# Editing a minibinder against a Blumeria candidate secreted effector protein

Target effector sequence: MKFLHSTEITTILSLFASLCASQFVNDGYPMFHCKGVTFYSESVRKSAETAHNAYFGSINGYPMEISSEIITGPPPHKLFPMVRDVDVYSGGPVSYYFLFIDGNGQQRGVGYSIEVGYQLCDAY

Starting binder sequence: DLDRMARQLAEAFARQLQRHGIDLGPRAFRRLKRHAGPVVARVVAEAPPGATEREILQQAQRDFAPLVERILRAQ

Predicted structure:
């Protein structure tokens, strides 16, 4: 746990007072921990909805169809970017992290790119 | 269900911490959720009949904020 100055704590706490009720929606989606970055349930849920409803490639080349070898569930299987501190990717630079969904729009994990393919992050 | 609401409450605060550069790992998140549980349980127990889950979570958010402040300051 890093050391925090009193001013930093006060600033963080003032933002808690403005939390909106919509941030409490949880439809059973997991969170994912990926190399020290956490992707929270709300971001996973919103990203799955966006990727399911978007035409292939319509958001800076995403969602993209991928091989079913990585992902269970009915085709088409899609990947969609996940970016730290961004609720839902809407274009711009991508990182190494991707959400995987099946043809019904169900999340099938968050993973990160490796030299050949992807590796899934821990769900919790 | 109390566990699900405790998770939702902890997640809301953890997301705000992340926006300010504080990323909780799984162990730290589980600890935060453990502190959220009694808050949610009390708010549910004291809620009037017909209170919605949203109303319960909003009140729990207000009650949990000072506890999170104490946790952060006690590091």

The site had two parts. The binder's first two helices and their connecting loop met target Met31, Thr38, Tyr40 and Tyr124, while its first and third helices covered a hydrophobic stretch including target Phe16, Leu19 and Phe24. All structures and binding outcomes were computed, and none was measured.

Each round was compared with the working design, the best variant so far.

## Round 1: A12G and L57I

A12G with L57I left predicted affinity about the same, and neither was kept. Glycine in helix 1 gave up most of alanine's contact with target Phe24, while isoleucine in helix 3 still rested against that ring.

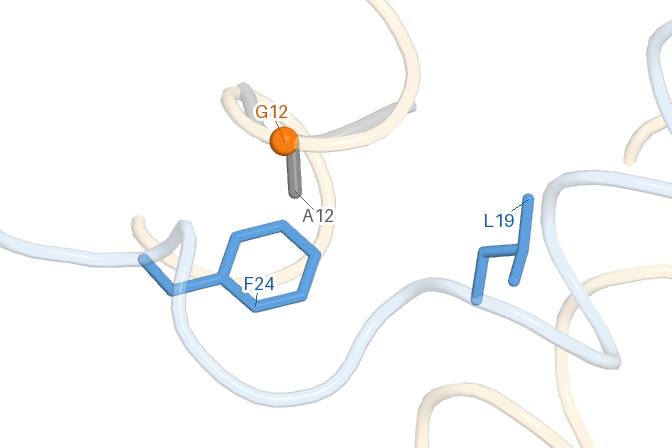
A12G beside target Leu19 and Phe24, with the old side chain gray, the new orange and target residues blue. The close-ups each come from a single predicted structure, whose polar contacts are dashed; the discussion ignores those that don't recur across predictions.

## Round 2: Q8N and A12F

Q8N and A12F made no appreciable difference to predicted binding. Binder Asn8 hydrogen-bonded to the backbone of target Phe24, and the larger binder Phe12 reached target Leu19. These added contacts brought no evident advantage, so the starting design remained.

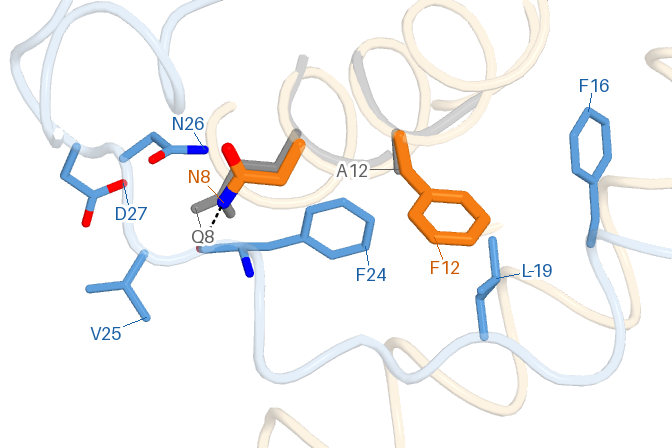
Q8N and A12F near target Leu19, Phe24 and Asn26.

## Round 3: Q18K and A65W

With Q18K and A65W, the binder was predicted to bind more weakly. Its Gln18 had hydrogen-bonded to the backbone of target Thr38, which lysine may do less well than an amide. The variant could not be placed reliably, leaving the cause uncertain.

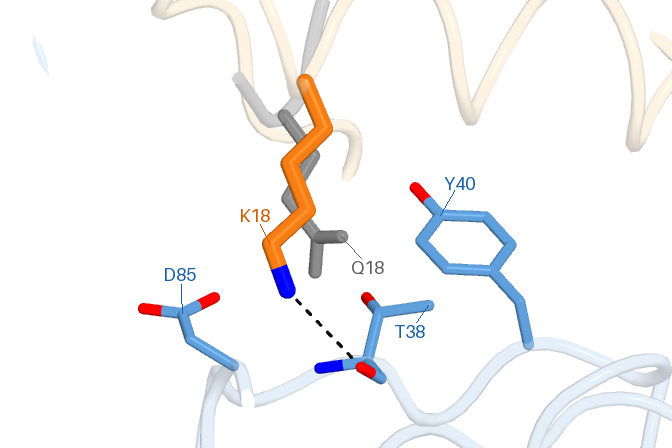
Q18K near target Thr38, Tyr40 and Asp85.

## Round 4: R15Y and G25D

Predicted affinity increased with R15Y and G25D, and both entered the working design. In helix 1, tyrosine preserved contact with target Tyr40 and Glu42, replacing a salt bridge to target Asp87 with hydrogen bonds to target Lys46 and Asp87. Binder Asp25, in the loop, made no lasting contact, although an indirect contribution remained possible.

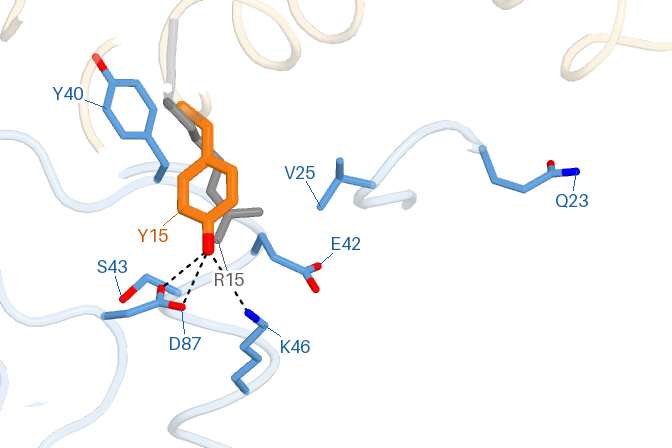
R15Y among target Tyr40, Glu42, Lys46 and Asp87.

## Round 5: R7K, Y15F, D23E and P26A

Together, R7K, Y15F, D23E and P26A sharply decreased predicted affinity. They removed the hydrogen-bonding hydroxyl of binder Tyr15, lengthened the loop acid paired with target Arg84, and replaced the proline against target His33. No dependable complex emerged to show which mattered.

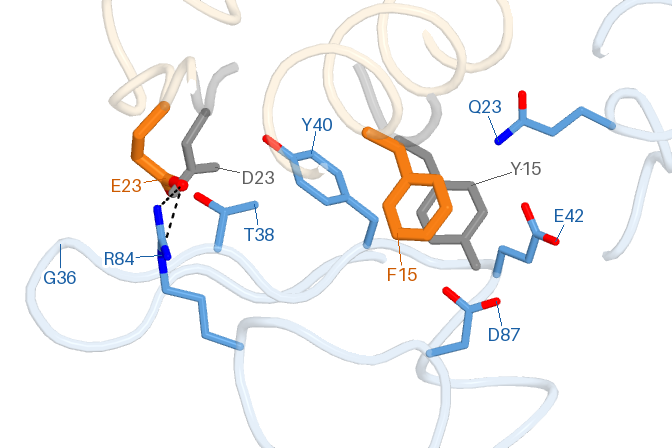
Y15F and D23E near target Tyr40, Arg84 and Asp87.

## Round 6: R7M and A74Q

The R7M and A74Q variant was predicted to bind more weakly, and its placement was uncertain. Binder Arg7 had only grazed the target and binder Ala74 had no regular partner, so the contacts did not explain the decrease.

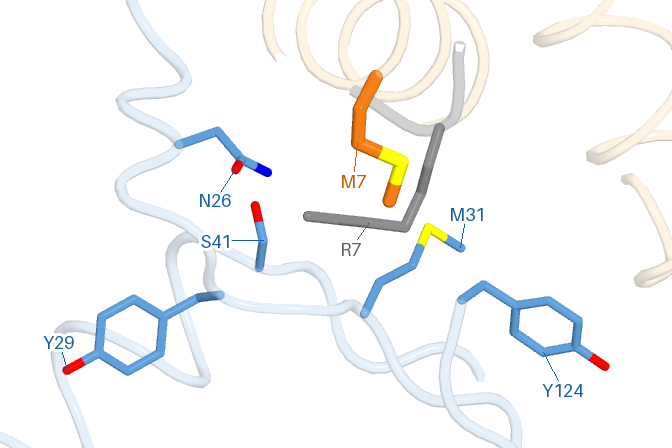
R7M near target Tyr29, Met31 and Tyr124.

## Round 7: Y15V, R19N, R30S and R54N

A large decrease in predicted affinity followed Y15V, R19N, R30S and R54N. The replaced tyrosine had lain against target Tyr40, and the arginines had reached target Asp87, Tyr124 and Gln23, respectively. Shorter side chains may have failed to span those gaps, but the model was too uncertain to tell.

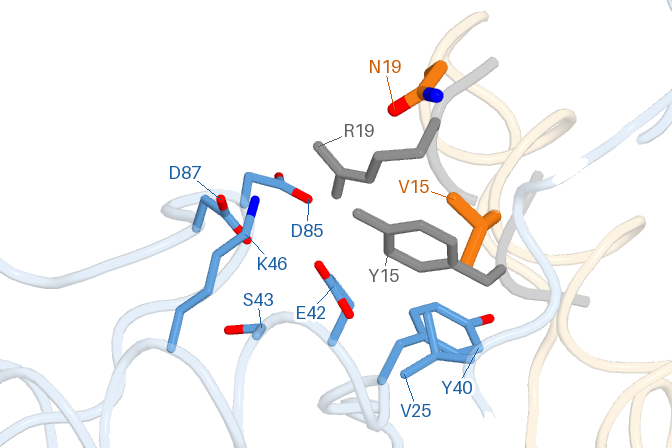
Y15V and R19N near target Tyr40, Lys46 and Asp87.

## Round 8: Q8M

Q8M alone decreased predicted affinity. Binder Gln8 had touched target Phe24 and hydrogen-bonded to target Asp27. Methionine lacks the amide for that bond, a plausible cost in this particular design, though no reliable structure supported the inference.

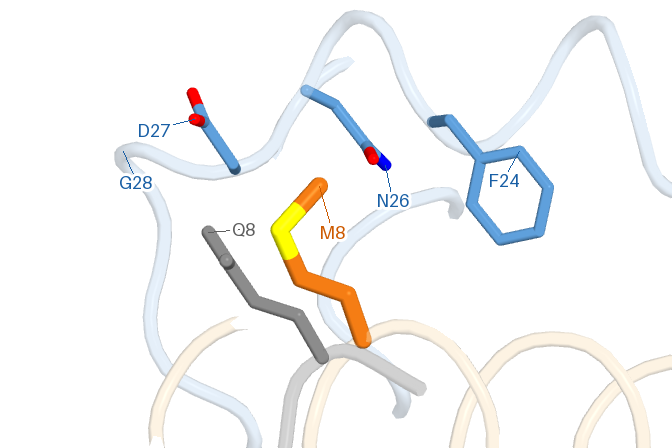
Q8M beside target Phe24 and Asp27.

## Round 9: A14G

With A14G, the binder was predicted to bind far more tightly, and the edit was kept. Alanine in helix 1 had pressed against target Tyr40, whereas glycine formed a hydrogen bond to it through the binder backbone. Binder Arg7 also gained contact with target Met31 and bonded to the backbone of target Tyr124. Glycine usually destabilizes helices, but removing the methyl group probably allowed a closer approach that outweighed this cost.

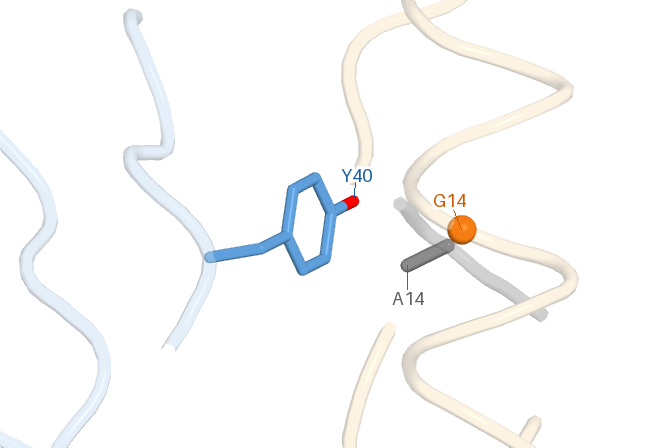
A14G beside target Tyr40.

## Round 10: Q18Y and G21Y

Q18Y and G21Y greatly decreased predicted affinity and left the binding arrangement unresolved. One ring replaced the amide bonded to target Thr38, and the other a loop glycine near target Arg84. Lost bonding, crowding or loop strain could each have contributed.

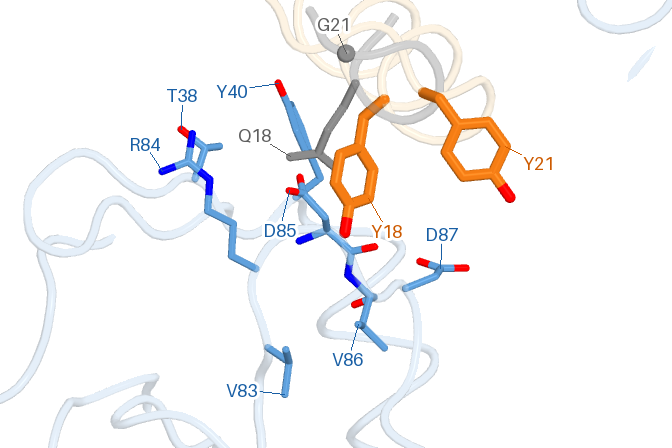
Q18Y and G21Y near target Thr38, Tyr40 and Arg84.

## Round 11: Y15M, L17W, F29I and L72F

The binder carrying Y15M, L17W, F29I and L72F was predicted to bind far more weakly. It shifted on the target: its Met15 lost target Phe24, its Ile29 in helix 2 lost target Tyr124, and its Phe72 lost target Ile9. Binder Trp17 only brushed the target. Hydrophobicity apparently could not substitute for shape.

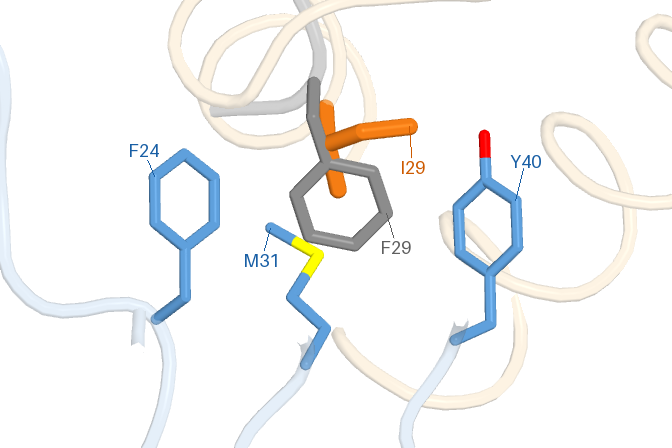
F29I near target Met31 and Tyr40, with the old binder laid onto the new pose.

## Round 12: R7K, G14Q, F29I and L72F

Predicted affinity decreased steeply with R7K, G14Q, F29I and L72F. No trustworthy complex resulted, but glutamine put bulk back beside target Tyr40, where even alanine had been unfavorable. The other edits may also have disturbed contacts with target Met31, Tyr124 and Ile9.

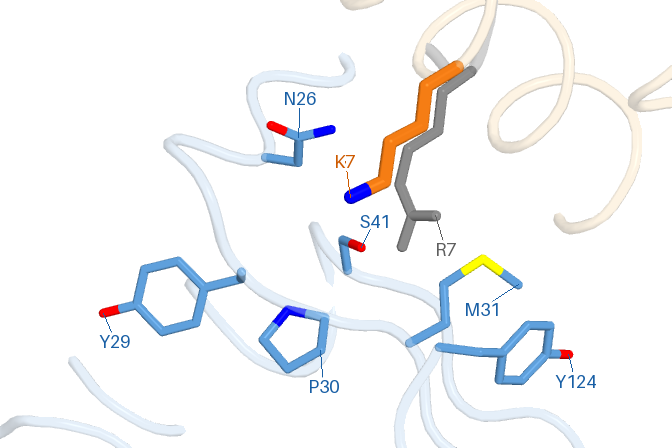
R7K near target Met31 and Tyr124, with the variant laid onto the earlier design's pose.

## Round 13: H20Y, G21R, F29Y and R73L

H20Y, G21R, F29Y and R73L gave a binder predicted to bind more weakly. In the shifted complex, its Tyr20 lost target Leu15, its Tyr29 lost target Tyr124, and its Arg21 found no steady partner. Binder Leu73 could not reproduce arginine's hydrogen bonds to target Ser6 and Thr10.

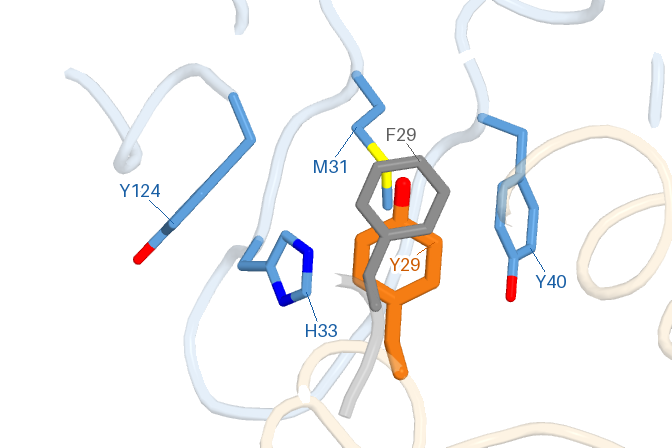
F29Y among target Met31, Tyr40 and Tyr124.

## Round 14: Y15R, L24V, P38F and L57I

Combining Y15R, L24V, P38F and L57I decreased predicted affinity greatly. Yet binder Arg15 formed a salt bridge with target Glu42, binder Val24 retained its backbone bond to target Thr38, and binder Phe38 stayed off the interface. Binder Ile57 exchanged target Ser22 for Phe24. Contacts with target Ala21 disappeared, but these changes did not readily explain so large a decrease.

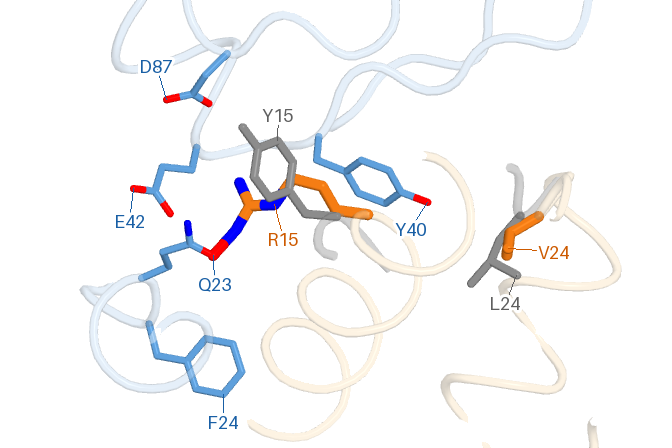
Y15R and L24V with target Phe24, Tyr40 and Glu42.

## Round 15: Q18F and L72R

After Q18F and L72R, the binder was predicted to bind more weakly. Its Phe18 spread across target Tyr40, Asp85, Val86 and Asp87 but lost the bond to target Thr38, while its Arg72 scarcely reached target Ile9. The binder also shifted, separating its Arg7 from target Met31 and Tyr124. Broader ring contact apparently did not repay these losses.

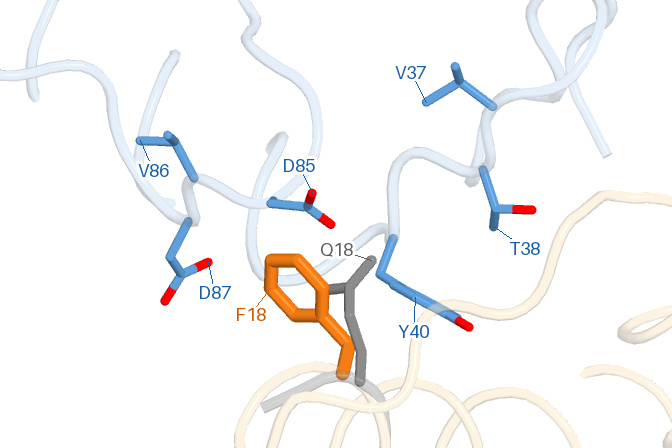
Q18F near target Thr38, Tyr40 and Val86.

## Round 16: Q8M, Y15R, Q16E and E69F

Q8M, Y15R, Q16E and E69F increased predicted affinity, and all were carried forward. In helix 1, Met8 lay along target Phe24, Val25 and Asn26, Arg15 paired with target Glu42, and Glu16 met target Leu15 and Leu19. In helix 3, Phe69 covered target Glu8, Thr11 and Ile12, a surface that may suit a ring better than an acid. Since Q8M alone had been unfavorable in an earlier design, its effect either depended on context or was outweighed here.

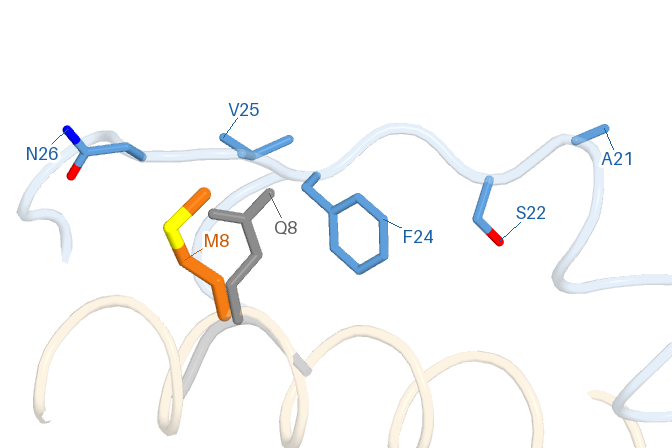
Q8M beside target Phe24, Val25 and Asn26.

## Round 17: R4W and F13I

With R4W and F13I, the binder was predicted to bind more tightly, and both were kept. Arginine early in helix 1 had touched target Asn26; the broad tryptophan ring also covered target Phe24 and Val25, partly taking over from binder Met8. Binder position 13 switched from target Leu19 to Leu15, and helix 3 gained contacts with target Leu15 and Phe16. Better hydrophobic fit was a plausible cause, though neither edit was tested alone.

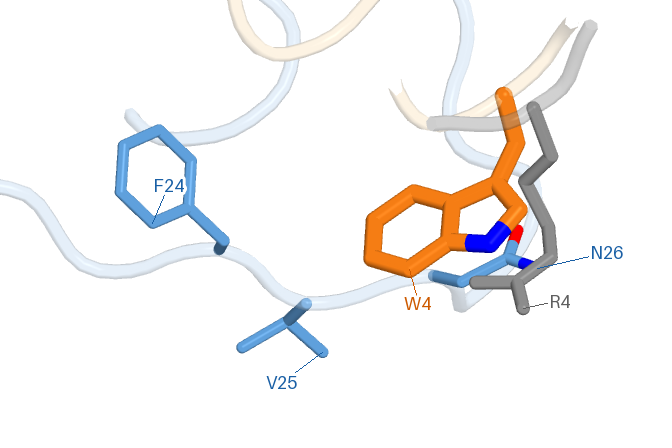
R4W beside target Phe24, Val25 and Asn26.

## The final design and the target's preferences

The round 17 design was best overall and was predicted to bind far more tightly than the start. It carried R4W, Q8M, F13I, A14G, Q16E, G25D and E69F, with position 15 back at arginine.

Final binder sequence: DLDWMARMLAEAIGRELQRHGIDLDPRAFRRLKRHAGPVVARVVAEAPPGATEREILQQAQRDFAPLVFRILRAQ

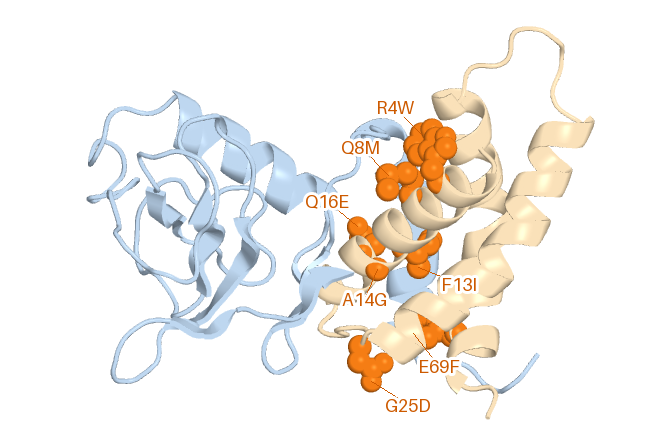
The final complex, with the target pale blue, the binder pale orange and side chains differing from the start as orange spheres.

The predictions most clearly favored glycine at binder position 14, against target Tyr40. Around it, they favored polar binder residues with specific partners: Arg7, Glu11 and Gln18 bonded to the backbones of target Tyr124, Ser41 and Thr38, respectively, and binder Asp23 paired with target Arg84. Binder position 15 accepted arginine or tyrosine, depending on the accompanying edits.

For the hydrophobic surfaces, the favored design placed its Phe29 against target Met31, Tyr40 and Tyr124, its Trp4, Met8 and Leu57 around target Phe24, its Ile13 on target Leu15, and its Phe69 on target Ile12.

The predictions argued against adding a side chain at binder position 14. More tentatively, because these edits always came with others, they also disfavored replacing binder Arg7, Gln18, Gly21, Phe29 or Leu72.